Changing a minibinder against a zinc finger protein

The target is the zinc finger Ogr/Delta-type domain-containing protein from Leptolyngbya sp. 'hensonii'.

Target sequence: MCPYCGAVAIVDDGNKVYQTTAHGPMWICANYPDCDAYVGAHPDGKPLGTLANAELRRLRQQVHKAFNPIWKDGALSRGEAYGWLAAAMGLNRQTAHIGQFDVEQCKQALEICQEKNANP

Starting binder: PSPAEQEAIDRAEFLRRAKVLLKELRAKRRAAEASGNDDGIEEADDQLFLLFSPQTLKEFEDFVRMIQ

Backbone model:
């Protein structure tokens, strides 16, 4: 269900968002574009994350942008970096997936990652 | 080209490159699955997740730089 307007999420071939099916299946709020929540899907229809509006999609992208250098350019493996981030946020490792973060978690994660990048 | 023509060119290029990258990322995920590489599966899923965020060629190019 869409967390923003309560409508059902529907599986679509991506045409509503991109005007092409090149991206393949997506989960999209039935009220799209009035409610702009969507998330991509695997070929079997399983969602890649939780439904997100434009604000949350942008925040999640920003978090990845700040997080990725920590393991790509640093001493930590990707798994270790996620473990570190989870601890800093007070989350266990299993729940520390950026694709599952809400707005507040994204803002927290972004600050933590930006601070880490400034003080490697 | 006119501004409208340039936008159409950029959108066509974005969609072409996104299609190619989608296939590559899904292949990366399948390879990680086959080898039991759970971290590789998660990395591929993160990149696939983010592929669905860009709406323009510029946003797509920024995404590609981020995952390199």
């Amino acid at each position: 269900m869409c967390p923003y307007c309560g409508a059902v999420a529907i599986v679509d071939d991506g045409n509503k968002v991109y005007q092409t099916t090149a991206h393949g299946p997506m989960w999209i709020c039935a009220n799209y574009p009035d409610c702009d929540a969507y998330v991509g899907a695997h070929p079997d229809g399983k969602p890649l994350g939780t439904l997100a509006n434009a604000e949350l999609r942008r925040l999640r992208q920003q978090v990845h942008k700040a997080f990725n250098p920590i393991w790509k350019d640093g001493a930590l493996s990707r798994g270790e970096a996620y473990g570190w981030l989870a601890a800093a946020m007070g989350l266990n490792r299993q729940t520390a997936h950026i694709g599952q973060f809400d707005v507040e978690q994204c803002k927290q994660a972004l600050e933590i990652c930006q601070e880490k990048n400034a003080n490697p | 080209p006119s501004p409208a023509e340039q936008e159409a060119i950029d959108r066509a290029e974005f969609l072409r490159r996104a299609k190619v990258l989608l296939k590559e990322l899904r292949a990366k995920r399948r390879a990680a699955e086959a080898s039991g590489n759970d971290d590789g599966i998660e990395e591929a899923d993160d990149q696939l997740f983010l592929l669905f965020s860009p709406q323009t060629l510029k946003e797509f190019e920024d995404f590609v730089r981020m995952i390199q």

All structures and binding effects here are computed predictions, not experimental measurements.

Q: Binder Leu48, in helix 2, rests against the target's own Leu48, and terminal Gln68 grazes target Lys72. What does L48K/Q68R do?

A: It is predicted to impair binding and yields no reliable pose, so the starting design remains the baseline, the best so far. Positive charges may suit neither a greasy contact nor a neighbouring lysine.

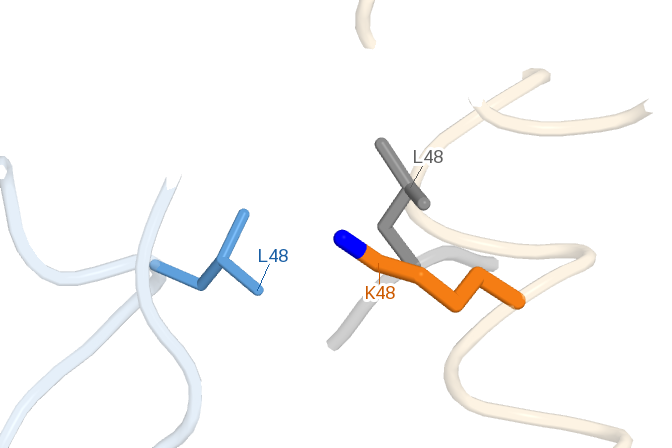
L48K overlaid on the baseline pose beside target Leu48, with the old side chain gray, the new orange and the target blue. These views use one predicted model apiece and draw its polar contacts as dashes; the discussion ignores those that don't recur across predictions.

Q: In helix 2, Phe49 nestles among target Val39, Leu48, Gly49, Arg60 and Gly99, while Ser53 makes only glancing contacts. How does F49Y/S53T fare?

A: The variant is predicted to improve binding and becomes the baseline. Tyr49 keeps those neighbours and adds a hydrogen bond to target Arg60, while Thr53 leans on target Arg57. Either addition could help.

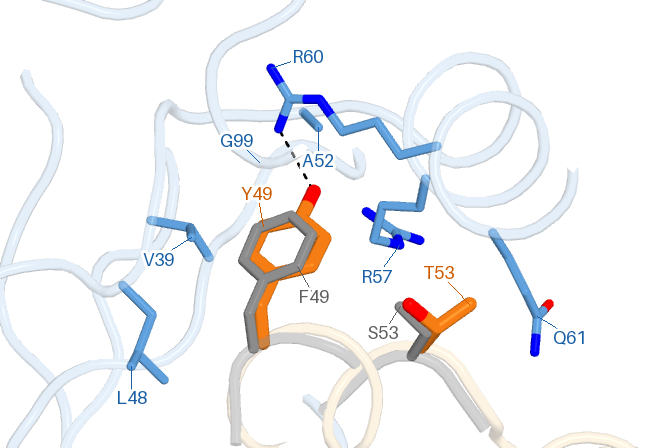
F49Y/S53T with target Val39, Leu48, Arg57, Arg60 and Gly99.

Q: L48M/Y49I/L50F/F63L alters binder Leu48 and Tyr49, along with Leu50, which lies against target Gln61 and His64, and Phe63 in helix 3, which brushes that glutamine. What follows?

A: These changes are predicted to impair binding. Met48 and Phe50 keep their partners, but Ile49 holds only target Leu48. It may give up the tyrosine's contacts without offering a polar substitute.

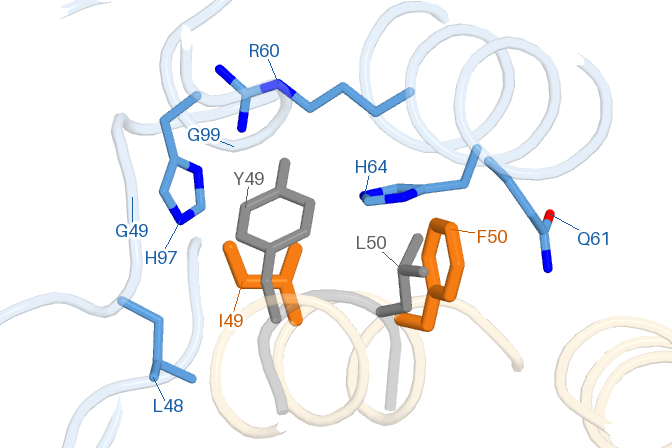
Y49I/L50F with target Leu48, Arg60, Gln61 and His64.

Q: Leu15 in helix 1 touches target Tyr18 and Thr20, and loop residue Gln55 hydrogen-bonds to target Tyr38. What about L15F/Q55L/F63L?

A: This set is predicted to impair binding severely, leaving the placement uncertain. Leucine cannot supply the glutamine's hydrogen bond, and a ring at 15 may be too bulky.

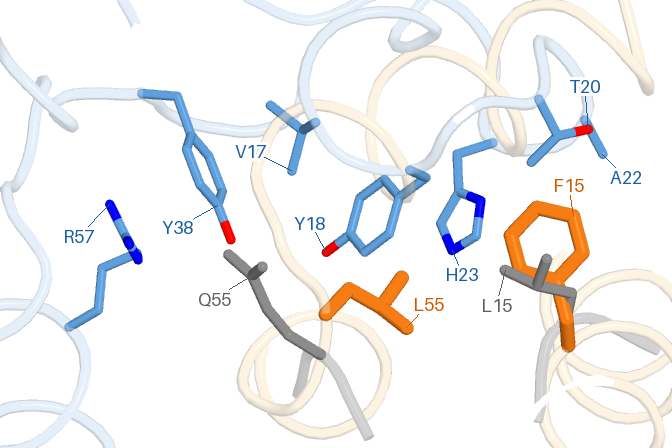
Q55L/L15F overlaid on the baseline pose, with target Tyr18, Thr20 and Tyr38.

Q: In helix 2, Asp39 forms a salt bridge with target Arg78, and Asp45 skims target His42 and Leu48. What comes of D39S/D45M?

A: Losing both acids is predicted to impair binding greatly, and no trustworthy pose emerges. One plausible cause is that neutral serine cannot balance the arginine's charge.

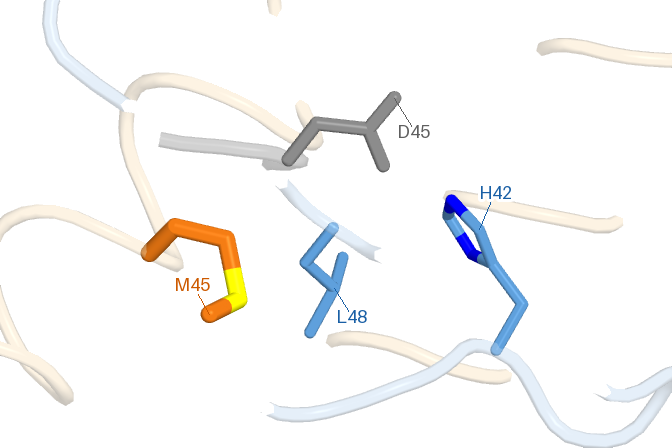
D45M overlaid on the baseline pose, with target His42 and Leu48.

Q: From helix 1, Leu22 meets target His23 and Arg29 meets target His42. Binder Leu51 grazes target Tyr18, and Glu59 has no steady partner. How does L22V/R29N/L51I/E59D compare?

A: It is predicted to impair binding sharply, with no dependable pose. The shorter side chains at 22 and 29 might fall short of the histidines, though no change is isolated.

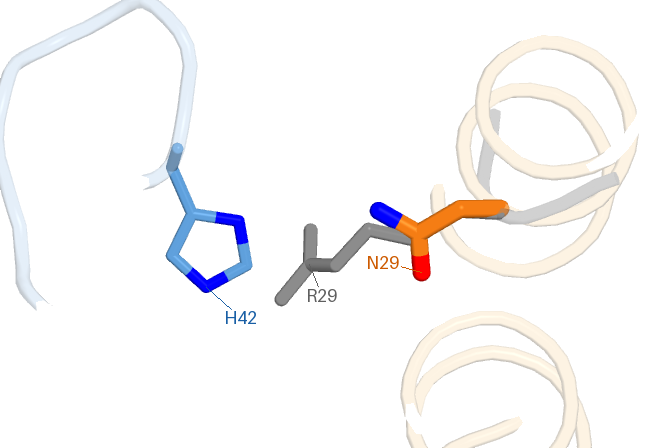
R29N overlaid on the baseline pose, with target His42.

Q: Y49F/E59N removes the binder hydroxyl near target Arg60 and an unpartnered acid in helix 3. What is the effect?

A: The pair is predicted to impair binding. Phe49 keeps its packing and reaches target His64, but loses the hydrogen bond, and contacts of binder Asp39, Leu50 and Phe52 slip too. This suggests a polar group is useful at 49, although Asn59 may contribute.

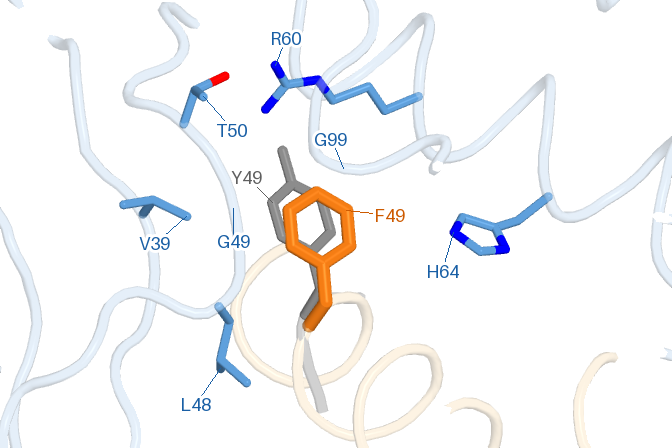
Y49F with target Val39, Leu48, Arg60 and His64.

Q: Arg26 in helix 1 hydrogen-bonds to the backbone of target Ala41, and Glu42 in helix 2 pairs with target Arg78 and Arg93. What happens with R26Y/E42D/L50Y?

A: The variant is predicted to impair binding heavily, and its pose is unreliable. Tyrosine may fail to reproduce the arginine's backbone bond, or crowd the space that Leu50 filled.

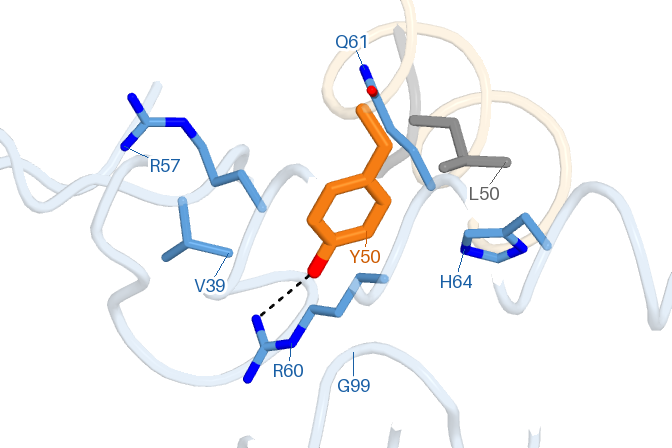
L50Y with target Arg60, Gln61 and His64.

Q: Arg11 in helix 1 hydrogen-bonds to target Tyr18 and Gln19, while Asp46 in helix 2 engages target His64, Arg78 and Tyr82. What does R11Y/R29L/D46E/F63L bring?

A: It too is predicted to impair binding severely, without a credible pose. Glu46 preserves the charge, so losing two interface arginines is perhaps the likelier cause.

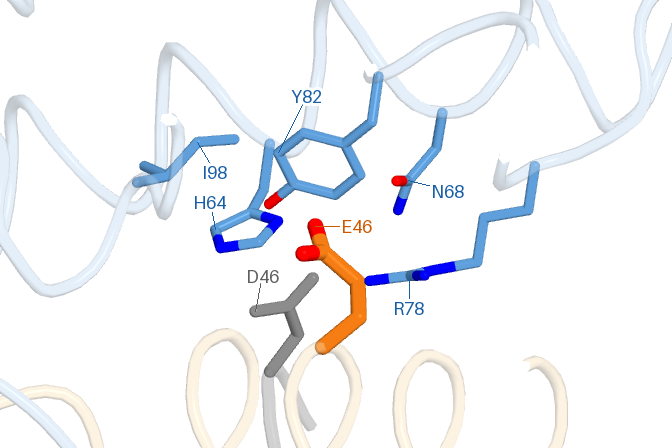
D46E overlaid on the baseline pose, with target His64, Arg78 and Tyr82.

Q: Glu43 in helix 2 lies along target Arg78, and the backbone of binder Gln68 bonds to target Lys72. How does E43V/Y49H/Q68E perform?

A: Together they are predicted to impair binding. Val43 shifts to target Trp71, His49 lacks the bond to target Arg60, and Glu68 has no steady contact. Binder Asp39 also loses its salt bridge, so the cost is probably shared.

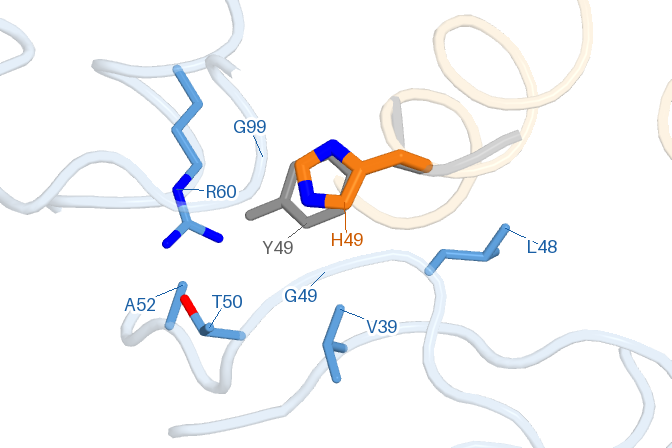
Y49H with target Val39, Leu48, Arg60 and Gly99.

Q: Val20 in helix 1 has no steady target contact, unlike binder Arg26 and Tyr49. What about V20A/R26Y/Y49H?

A: This combination is predicted to impair binding greatly, with no convincing placement. Both variants carrying R26Y fare this way, which hints that the arginine matters without proving it.

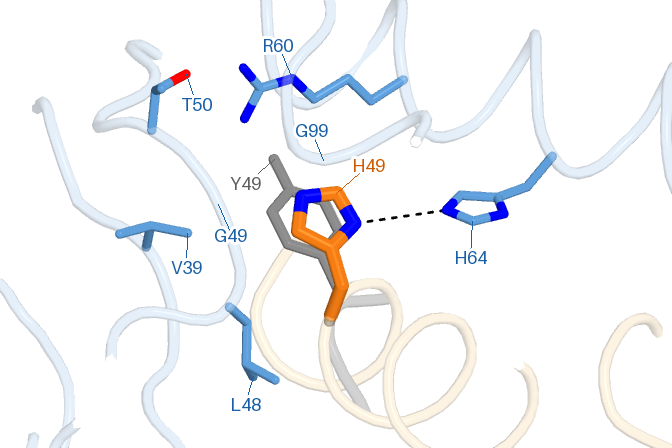
Y49H with target Leu48, Arg60 and His64.

Q: Lys19 in helix 1 touches target Ala22, and loop residue Pro54 bonds to target Tyr18 through its backbone. What results from L15I/K19R/E43H/P54L?

A: The four changes are predicted to improve binding and form the new baseline. Each position keeps its partners, so direct contacts explain little. Binder Arg26, Leu51 and Phe52 gain contacts at target His23 and Gly24 while a few others fade, suggesting a subtle reseating.

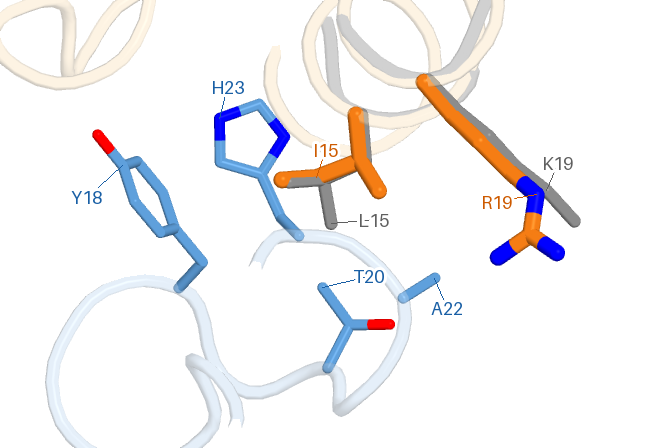
L15I/K19R with target Tyr18, Thr20, Ala22 and His23.

Q: Binder Ile15 sits by target Tyr18 and Thr20, and Leu22 now only brushes target His23. I15L/L22I/D46E/Y49S changes both, plus the acid by target Arg78 and the tyrosine by target Arg60. Where does that lead?

A: It is predicted to improve binding, and all four are carried forward. Leu15 and Ile22 both engage target His23, and Glu46 keeps the aspartate's partners. Ser49 sheds most of the ring's packing but hydrogen-bonds to the backbone of target Leu48. A large ring is apparently dispensable here, perhaps because a hydroxyl still finds a partner.

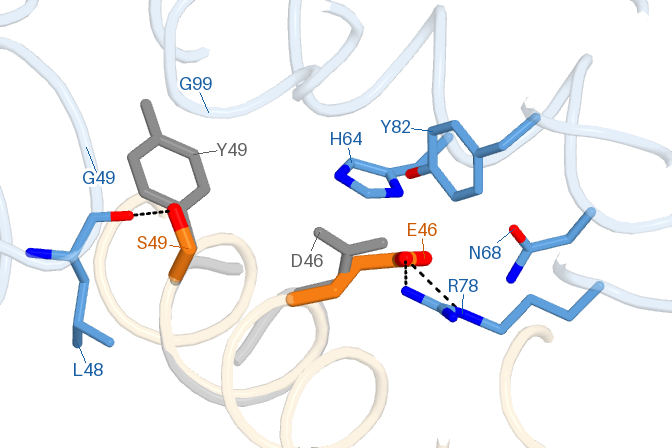
Y49S/D46E with target Leu48, His64, Arg78 and Tyr82.

Q: Ala18 in helix 1 scarcely reaches target His23, while binder Glu42 bridges target Arg78 and Arg93. What does A18M/E42D do?

A: It is predicted to leave binding about unchanged, and the baseline stays. Met18 settles against target Tyr18 and His23, but the shorter Asp42 keeps only the Arg78 bridge. Gain and loss may cancel.

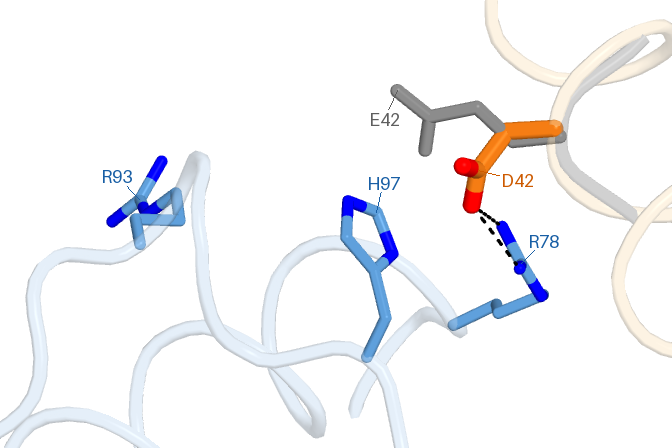
E42D with target Arg78, Arg93 and His97.

Q: Phe14 in helix 1 rests on target Tyr18, and binder Glu59 now pairs with target Arg58. How does F14L/E42R/E59R fare?

A: Swapping these is predicted to impair binding drastically, and the pose becomes uncertain. Two acids facing arginines become arginines themselves, so repulsion is a likely reason. The lost ring at 14 may add to it.

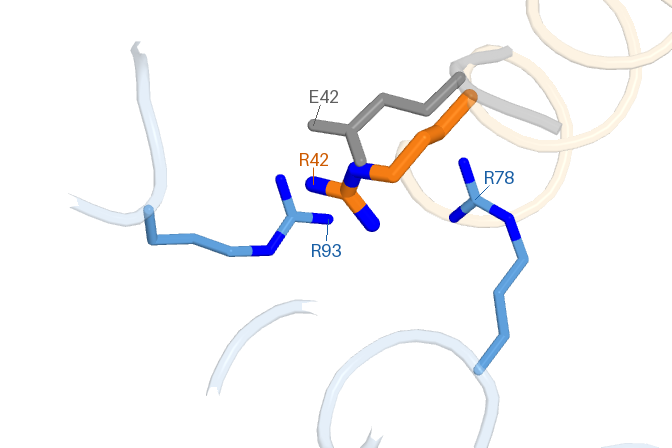
E42R overlaid on the baseline pose, with target Arg78 and Arg93.

Q: Binder Arg29 leans on target His42, and Leu54 contacts target Tyr18 and Gln61. What follows from R29H/L54F?

A: The pair is predicted to impair binding. Phe54 keeps both partners, but His29 hardly reaches the target histidine, and Ser49 loses its hydrogen bond. Arginine's length may be useful at 29.

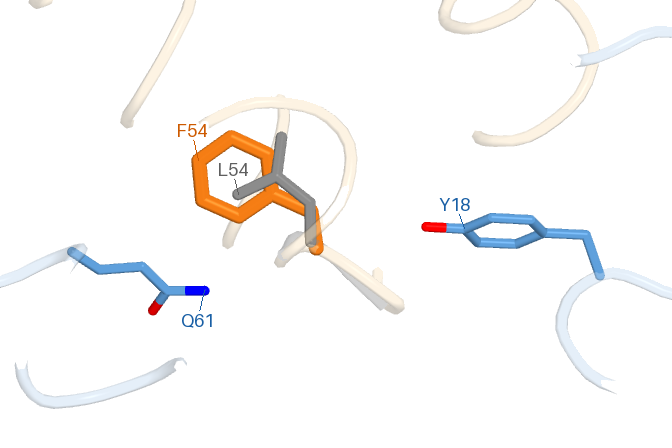
L54F with target Tyr18 and Gln61.

Q: A18M/E33I/D39E alters the binder alanine near target His23, unpartnered Glu33 in helix 1, and the aspartate paired with target Arg78. What is the outcome?

A: The variant is predicted to improve binding and takes over as baseline. Met18 again meets target Tyr18 and His23, this time with Glu42 intact. The longer Glu39 adds packing to its salt bridge, while Ile33 has no steady contact. Added reach at 18 and 39 could account for the gain.

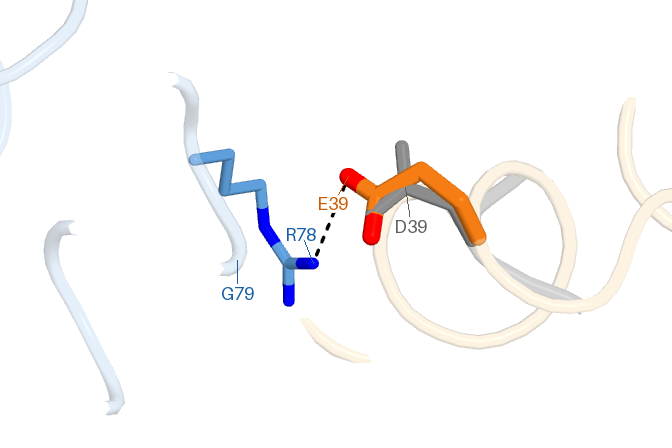
D39E with target Arg78 and Gly79.

Q: Binder His43 touches target Trp71 and Arg78, while Glu61 in helix 3 has no steady partner. What about H43E/E61Q?

A: These changes are predicted to have little effect on binding and are not kept. Glu43 touches the arginine without forming a salt bridge and leaves the tryptophan, which may be why its charge brings no benefit.

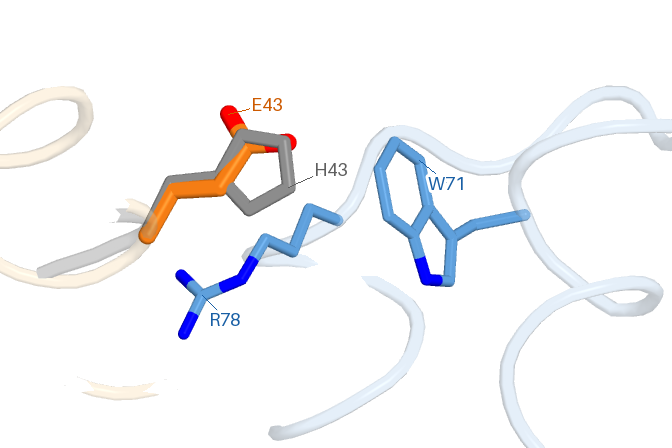
H43E with target Trp71 and Arg78.

Q: Terminal Pro1 makes no steady target contact, and binder Leu50 still lies against target Gln61 and His64. How does P1M/H43E/L50I compare?

A: It is predicted to improve binding and becomes the baseline. Ile50 adds target Arg60 to its contacts, Glu43 touches target Trp71 and Arg78, and binder Glu46 and Phe63 gain contacts with target His64. Since Met1 has no steady partner and H43E did little before, the branched isoleucine is the likeliest contributor, though it is not tested alone.

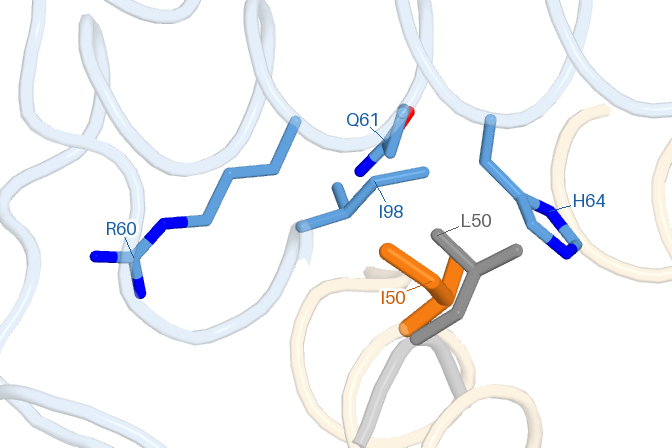
L50I with target Arg60, Gln61, His64 and Ile98.

Q: Which design is best overall?

A: This last variant, which is predicted to improve binding greatly over the start and has a confidently modelled interface. It carries P1M/A18M/K19R/L22I/E33I/D39E/D46E/F49S/L50I/S53T/P54L.

Final binder: MSPAEQEAIDRAEFLRRMRVLIKELRAKRRAAIASGNDEGIEEADEQLSILFTLQTLKEFEDFVRMIQ

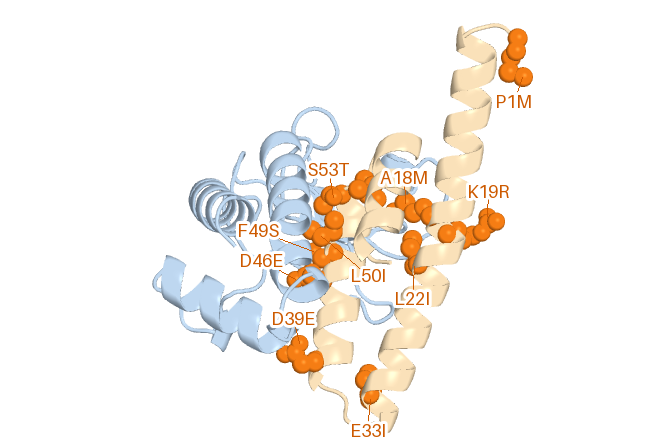
The final complex, with the target pale blue, the binder pale orange and side chains differing from the start as orange spheres.

Q: What does this target want from a binder?

A: The predictions favor acids along helix 2, with glutamates at binder positions 39 and 42 facing target Arg78 and Arg93, and another at 46 joining target His64, Arg78 and Tyr82. Position 43 accepts glutamate or histidine.

They also favor nonpolar side chains around target Tyr18 and His23, supplied by binder Phe14, Leu15, Met18, Ile22 and Phe52, and long arginines at binder positions 11, 19, 26 and 29. At the centre, the preferred binder residues are leucine at 48, a hydroxyl-bearing serine or tyrosine at 49, isoleucine at 50 and threonine at 53.

Most changes come in groups, so individual credit is tentative. On that footing, the predictions argue against removing or reversing the charge at binder positions 39 and 42, replacing Arg26 or Arg29, putting lysine at 48, or placing aromatic rings at 15 or 50.